The target is a muconolactone isomerase domain-containing protein.

Target sequence: MQFLVLSRRRTNQFSDADFEQLVPSEGAQARHLYSIGFTRQIWHRGDMPGACQVVEAKDEGEVHETLATLPLARAGMLDFEIVPLKPYAGFSLP

Starting minibinder: SPEERAKLEKQLKNAGKLFTMQMGVLTKALKRLQGQLAKAEAAGGEEAAEEVEDLKEQIAQIQKEMRKVKALYKAESAEIRAKLAAQ

Modelled complex:
Amino acid sequence: MQFLVLSRRRTNQFSDADFEQLVPSEGAQARHLYSIGFTRQIWHRGDMPGACQVVEAKDEGEVHETLATLPLARAGMLDFEIVPLKPYAGFSLP
Amino acid sequence: SPEERAKLEKQLKNAGKLFTMQMGVLTKALKRLQGQLAKAEAAGGEEAAEEVEDLKEQIAQIQKEMRKVKALYKAESAEIRAKLAAQ
């Protein structure tokens, strides 16, 4: 099952330097989540500091648990919005 | 196996490095908020009172997150050590 995940960096509480300190570790974990098939697509957001990704998981609980392994998430530096996705009905295909 | 032991030892070392970095970031954020709280308390007045309550909530949130990071590291390191002991 696929989910849209929007993240926001908590820049009101953490400085740019705080994020930069963890960026290498964040990148390493993000590459791992991609390699195991959790992260399907990911972009930096153009509207604010954060990321947008499409993820594969069995349910929303698994999405929360897996995102919590990201170093920034683990330190409480991110807010997440998770939207479950369904196949677009207009294509008439599985 | 020697290979599995080396992998686990590297995982334990990396978990410790990450923990130290995360706690460092949270500690710096906590110190900044505590300094802001002290200034707001010293200023007084009704507008300062709203700022004081907001800062107290933010401090509590950071402290809660620090407890979560400690608990995760403790569980993670214990699991890795158990696997090492089984080697």
């Amino acid at each position: 099952m696929q989910f849209l995940v929007l993240s926001r960096r908590r820049t009101n509480q953490f400085s740019d330097a705080d994020f930069e300190q963890l960026v290498p570790s964040e990148g390493a974990q993000a590459r791992h989540l991609y390699s195991i098939g959790f992260t399907r697509q990911i972009w930096h957001r153009g509207d604010m500091p954060g990321a947008c990704q499409v993820v594969e998981a069995k349910d929303e609980g698994e999405v929360h648990e897996t995102l919590a392994t990201l170093p920034l998430a683990r330190a409480g530096m991110l807010d997440f919005e998770i939207v479950p996705l369904k196949p677009y009905a207009g294509f008439s295909l599985p | 196996s020697p290979e599995e032991r080396a992998k686990l030892e590297k995982q334990l070392k990396n978990a410790g490095k990450l923990f130290t970095m995360q706690m460092g970031v949270l500690t710096k954020a906590l110190k900044r908020l505590q300094g802001q709280l002290a200034k707001a308390e010293a200023a007084g007045g009704e507008e300062a009172a709203e700022e004081v309550e907001d800062l107290k909530e933010q401090i509590a949130q950071i402290q809660k997150e620090m407890r979560k990071v400690k608990a995760l590291y403790k569980a993670e390191s214990a699991e890795i050590r158990a696997k090492l002991a089984a080697q």

All structures and binding outcomes described here were predicted by computer rather than measured.

## Round 1: Leu18 and Glu76

Introducing Leu18→Gly/Glu76→Leu into the binder sharply decreased its predicted affinity. Leu18, on helix 1, had rested against target Pro71, while Glu76, on helix 2, had formed a salt bridge with target Arg74. The variant could not be placed reliably, and losing either the hydrophobic contact or the charge pair could have been responsible.

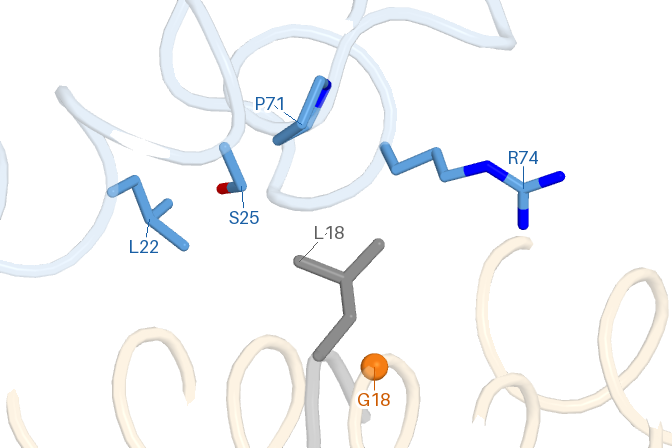
Leu18→Gly near target Pro71 and Arg74, with the old side chain gray, the new residue orange and target residues blue. The close-ups each come from a single predicted structure, whose polar contacts are dashed; some don't hold up in repeat predictions, and the text doesn't count them.

## Round 2: Leu18 and Gln61

The predicted effect of Leu18→Ala/Gln61→Leu was strongly unfavorable, with no dependable binding mode. Alanine suits a helix but may have been too short to cover target Pro71. Gln61, on helix 2, had only grazed target Arg10, though its share of the loss could not be separated.

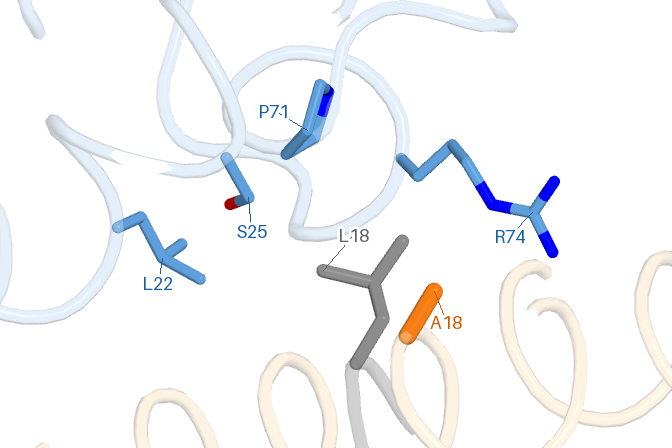
Leu18→Ala beside target Leu22, Pro71 and Arg74.

## Round 3: Leu26 and Lys28

With Leu26→Glu/Lys28→Arg in helix 1, the binder was predicted to fall far below the working design. Leu26 had contacted target Phe14 and Ala75, and Lys28 had paired with target Asp18 and hydrogen-bonded to Gln21. No convincing complex emerged. Since arginine kept the positive charge, a carboxylate on a hydrophobic patch seemed the likelier problem.

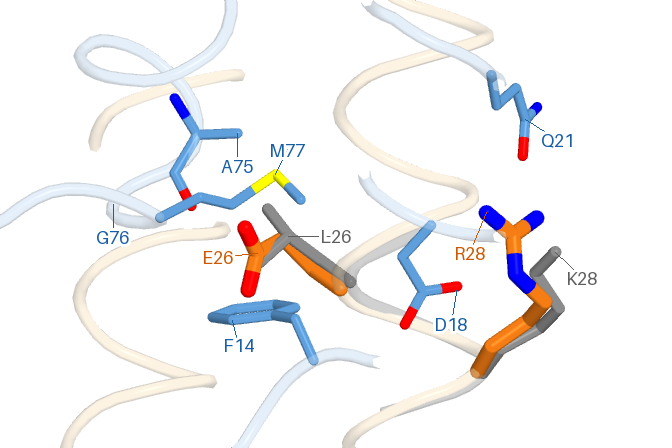
Leu26→Glu/Lys28→Arg overlaid on the earlier pose, near target Phe14, Asp18, Gln21 and Ala75.

## Round 4: Leu18 and Ala29

Introducing Leu18→Ile/Ala29→Ile greatly lowered the computed affinity and left the binder's placement uncertain. Ala29 had sat against target Phe14, where a larger side chain may not have fitted. Isoleucine also branches closer to the backbone than leucine, which could have spoiled the fit against target Pro71.

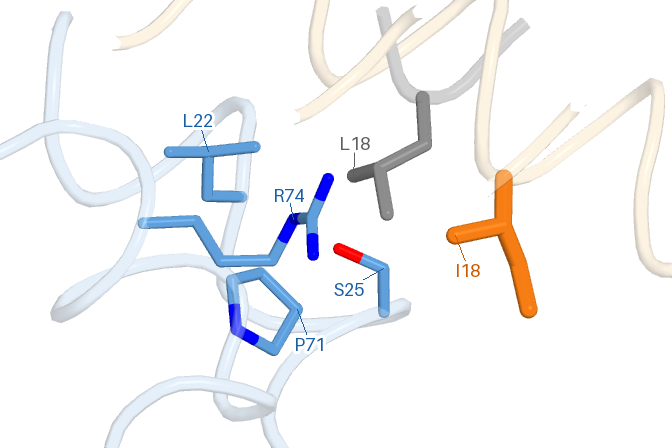
Leu18→Ile with target Leu22, Ser25 and Pro71.

## Round 5: Pro2 and Glu65

Pro2→Glu/Glu65→Lys was roughly neutral for predicted binding and was not kept. Position 2 stayed outside the interface. On helix 2, Lys65 retained the contact with target Gly76 and added a hydrogen bond to Gln13, but approached the target's positive Arg10, so gain and repulsion may have cancelled.

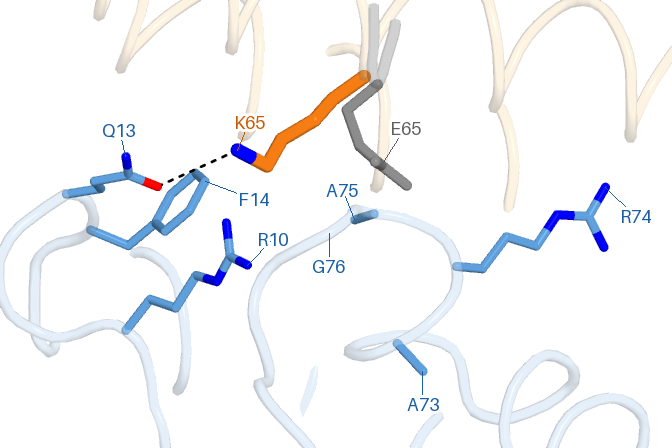
Glu65→Lys among target Arg10, Gln13 and Gly76.

## Round 6: Leu18 and Gln61

With Leu18→Lys/Gln61→Arg in place, the modelled binder badly underperformed the working design. There was no trustworthy structure to inspect, but lysine put a charge where leucine had met target Pro71, and arginine might have been repelled by target Arg10.

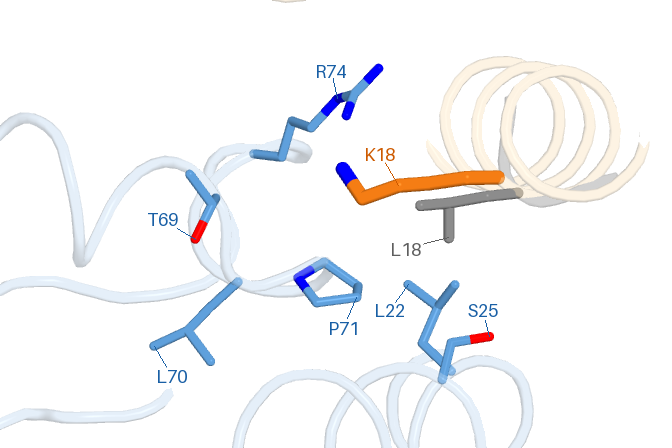
Leu18→Lys superimposed on the earlier pose, near target Leu22, Pro71 and Arg74.

## Round 7: Val25 and Tyr73

Introducing Val25→Lys/Tyr73→Leu cut the predicted affinity steeply, leaving no well-defined complex. Val25, on helix 1, had nestled among target Phe14, Asp18, Gln21 and Met77, whereas Tyr73, on helix 2, had merely brushed target Arg74. Burying a long, charged side chain at the valine's site was probably the greater cost.

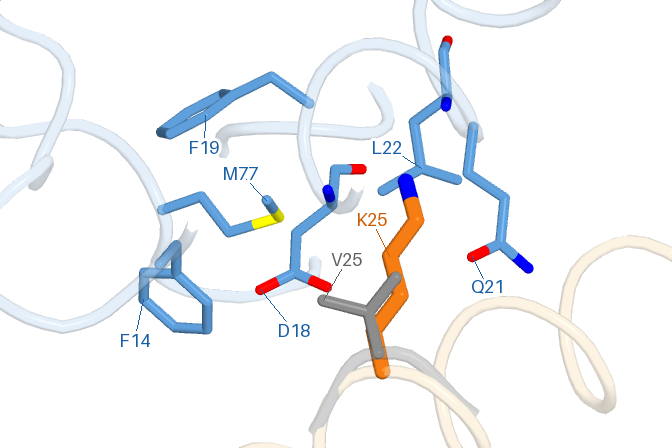
Val25→Lys laid over the earlier pose, among target Phe14, Asp18, Gln21 and Met77.

## Round 8: Ala6 and Gln36

The computed effect of Ala6→Lys/Gln36→Lys was favorable, and this variant became the working design. Neither helix 1 position engaged the target consistently before or after, so the contacts did not explain the gain.

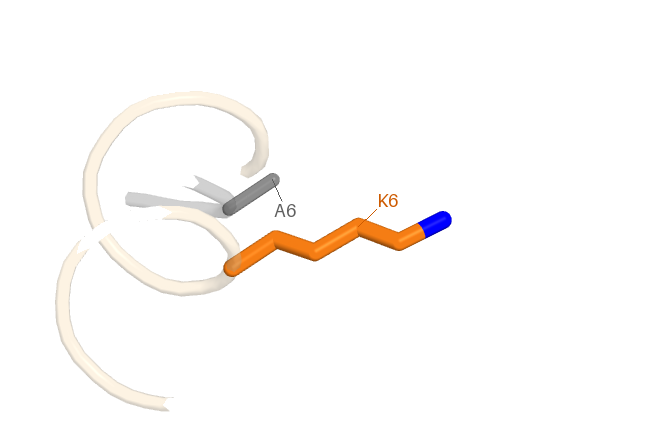
Ala6→Lys, with no target residue near enough to draw.

## Round 9: Ala15 and Val25

Carrying Ala15→Val/Val25→Met, the binder was expected to bind far more weakly than the working design, and its orientation was unresolved. Ala15 had made no lasting contact, but Val25 by now touched target Leu22 as well as its earlier neighbours. Methionine, although hydrophobic, may have been too long for that space.

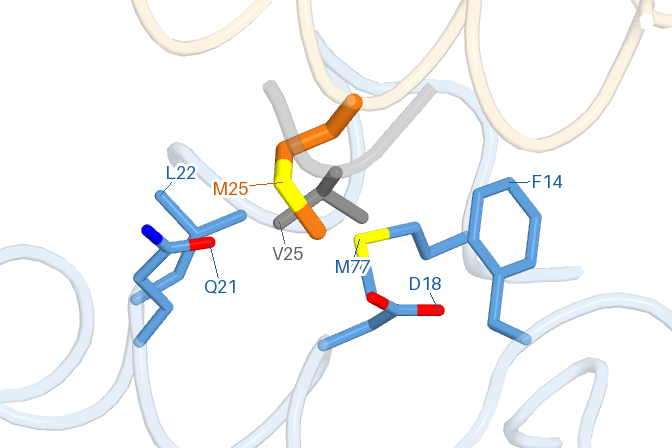
Val25→Met surrounded by target Phe14, Asp18, Leu22 and Met77.

## Round 10: Met21 and Ala29

Introducing Met21→Val/Ala29→Gly greatly reduced the modelled affinity and gave no credible arrangement. Met21 had only skimmed target Gln21, Leu22 and Ser25. Glycine removed the methyl group that had met target Phe14, and both new residues favor helices less than those they replaced, so helix 1 itself may have suffered.

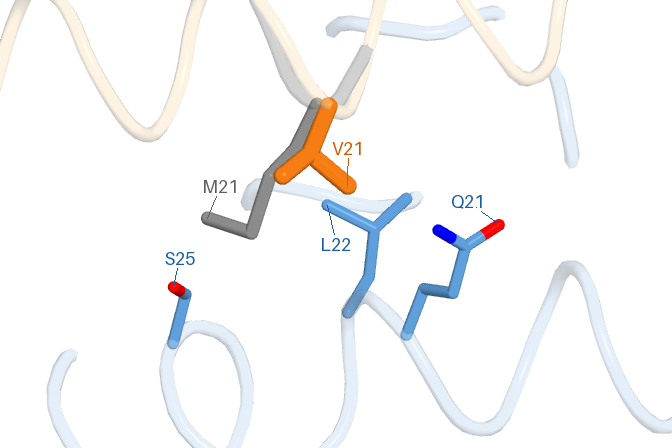
Met21→Val facing target Gln21, Leu22 and Ser25.

## Round 11: Leu18 and Gln22

Leu18→Gln/Gln22→Tyr was unfavorable for predicted binding. Gln22, on helix 1, had lain against target Leu22 and Ala75 and hydrogen-bonded to the Pro71 backbone. Tyrosine reached target Leu22, Pro71 and Arg74 but gave up that bond and Ala75, while polar Gln18 lost leucine's hold on Pro71. The ring's contacts apparently did not compensate.

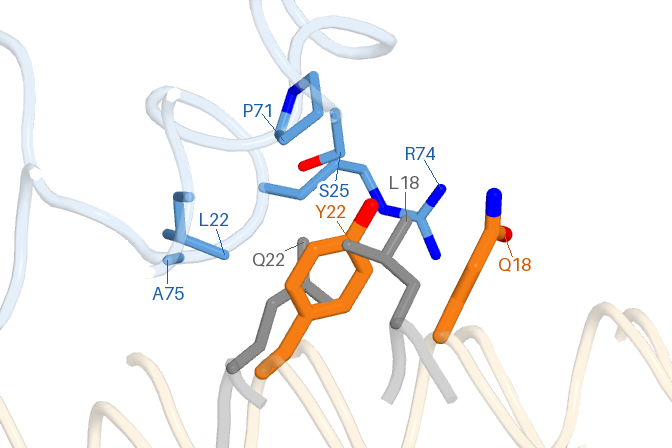
Leu18→Gln/Gln22→Tyr near target Leu22, Pro71, Arg74 and Ala75.

## Round 12: Gln22 and Val25

With Gln22→Leu/Val25→Leu in place, the binder was predicted to underperform the working design. Position 22 kept only target Leu22, losing Ala75 and the backbone hydrogen bond. Leu25 held valine's partners except target Gln21, which binder Met21 picked up. Hydrophobicity without a matching shape seemed insufficient.

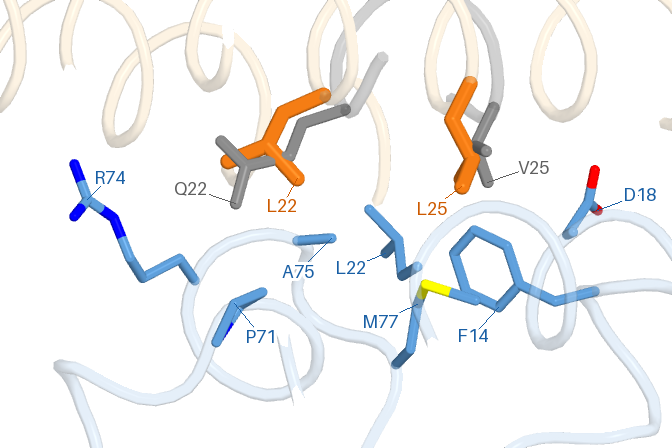
Gln22→Leu/Val25→Leu with target Phe14, Leu22, Ala75 and Met77.

## Round 13: Leu18 and Val25

Introducing Leu18→Phe/Val25→Arg severely decreased the expected affinity, and no reliable contacts could be assigned. Arginine probably could not fit valine's compact site, even with target Asp18 nearby. Any effect of phenylalanine against target Pro71 could not be judged separately.

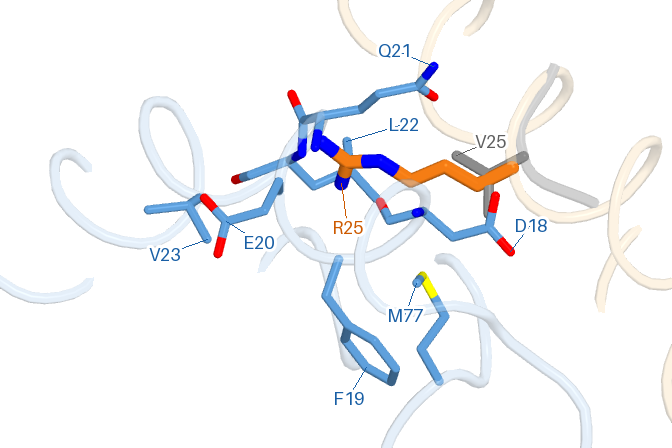
Val25→Arg mapped onto the earlier pose, near target Asp18, Gln21, Leu22 and Met77.

## Round 14: Gln22 and Val25

The modelled effect of Gln22→Met/Val25→Met was strongly unfavorable, with no settled binding geometry. Methionine could not reproduce glutamine's hydrogen bond to target Pro71. Val25→Met had also featured in round 9, which strengthened the suspicion of crowding without proving it.

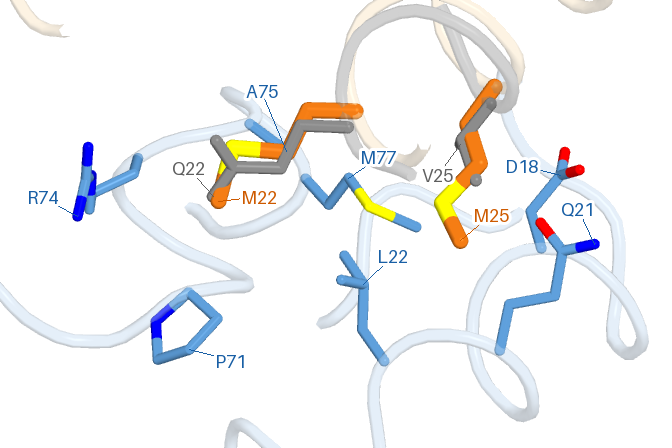
Gln22→Met/Val25→Met beside target Leu22, Pro71, Ala75 and Met77.

## Round 15: Gln22 and Gly24

With Gln22→Ile/Gly24→Lys in place, the binder was predicted to outbind the working design, and both replacements were kept. Isoleucine lost the hydrogen bond to target Pro71 but retained target Leu22 and Ala75 and added Arg74, suggesting a better fit than leucine had achieved. Lys24 made only glancing contact with target Gln21, although replacing glycine may have steadied helix 1. Either change could have contributed.

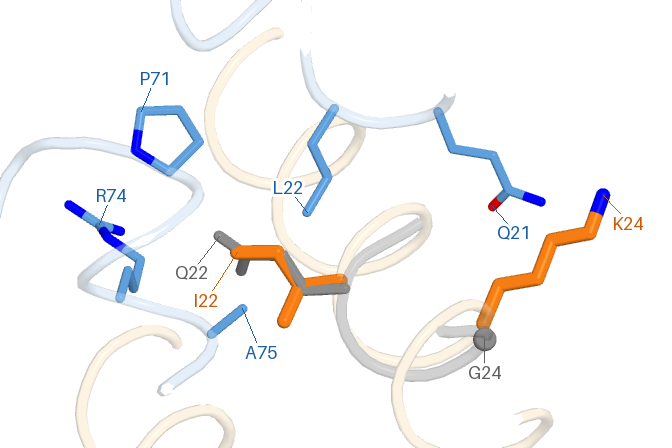
Gln22→Ile/Gly24→Lys near target Gln21, Leu22, Arg74 and Ala75.

## Round 16: Lys28 and Glu65

Introducing Lys28→Ala/Glu65→Gln increased the predicted affinity, and the pair was carried forward. Lys28 no longer had a stable partner, so trimming it probably cost little. Glu65 had touched only target Gly76, whereas glutamine also contacted Ala75 and hydrogen-bonded to the Arg74 backbone. An amide can donate to a backbone carbonyl where a carboxylate cannot, a plausible though unisolated advantage. The gain came despite binder Arg32 losing its hydrogen bond to the backbone of target Gln13.

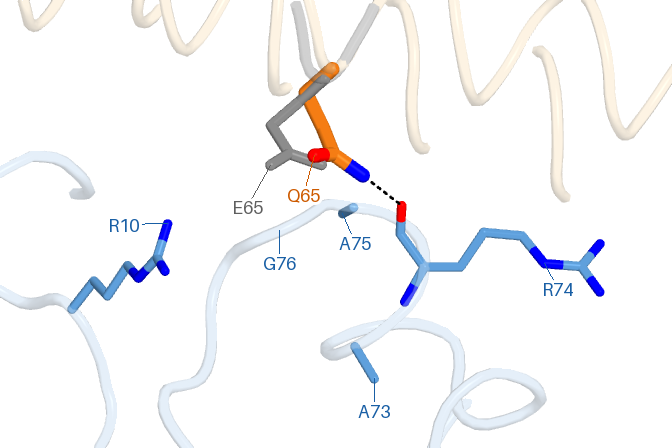
Glu65→Gln alongside target Arg74, Ala75 and Gly76.

## Round 17: Ile22 and Gln58

Ile22→Trp/Gln58→Tyr was strongly unfavorable for computed binding. Tryptophan kept target Leu22 and Arg74, lost Ala75, and both touched Pro71 and hydrogen-bonded to its backbone. On helix 2, Tyr58 lay against target Asn12 and Gln13, where glutamine had scarcely reached Gln13. However, binder Leu18 came away from target Pro71, suggesting that the bulky indole displaced a more useful contact.

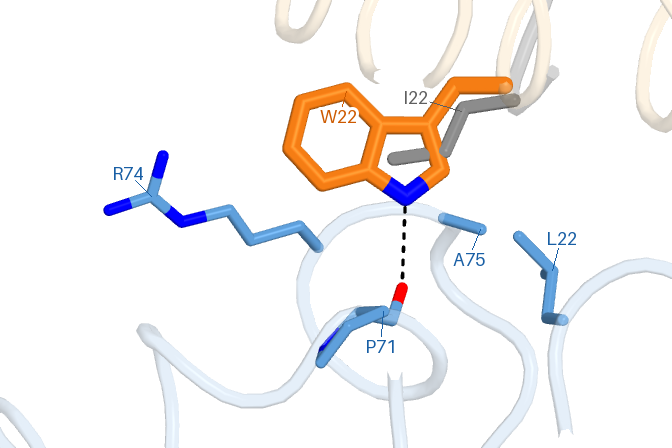
Ile22→Trp with target Leu22, Pro71, Arg74 and Ala75.

## What the predictions favored

The best design came from round 16. It carried Ala6→Lys/Gln22→Ile/Gly24→Lys/Lys28→Ala/Gln36→Lys/Glu65→Gln and was predicted to bind far better than the start, with a confidently modelled interface.

Final sequence: SPEERKKLEKQLKNAGKLFTMIMKVLTAALKRLQGKLAKAEAAGGEEAAEEVEDLKEQIAQIQKQMRKVKALYKAESAEIRAKLAAQ

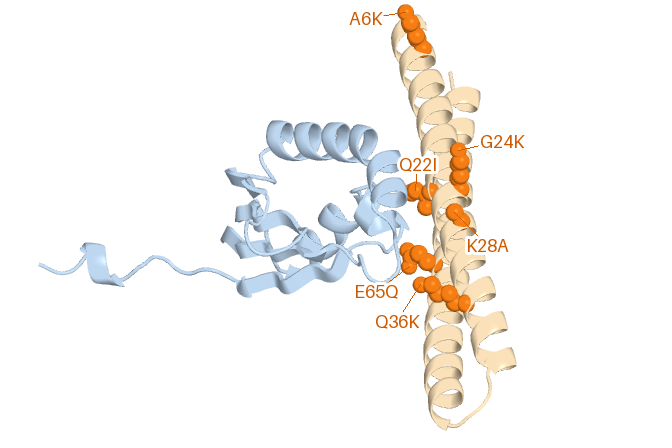
The final complex, with the target pale blue, the binder pale orange and side chains differing from the start as orange spheres.

The predictions favored a closely fitted hydrophobic face on binder helix 1: Leu18 on target Pro71, Met21 on target Leu22, Ile22 against target Leu22, Arg74 and Ala75, and Leu26 and a small Ala29 on target Phe14. At its centre, compact Val25 sat among target Phe14, Asp18, Gln21, Leu22 and Met77.

Around that face, binder Arg32 and Glu76 formed salt bridges with target Asp18 and Arg74, respectively. Helix 2 also laid Val69 and Leu72 against that arginine and offered its backbone a neutral amide, Gln65.

The predictions argued against charge at binder positions 18, 25 and 26, larger residues at 25, aromatic rings at 22, and departures from Leu18 or Ala29. Because every replacement came paired with another, these preferences remained inferences, but together they suggested that shape mattered more than added bulk or any one hydrogen bond.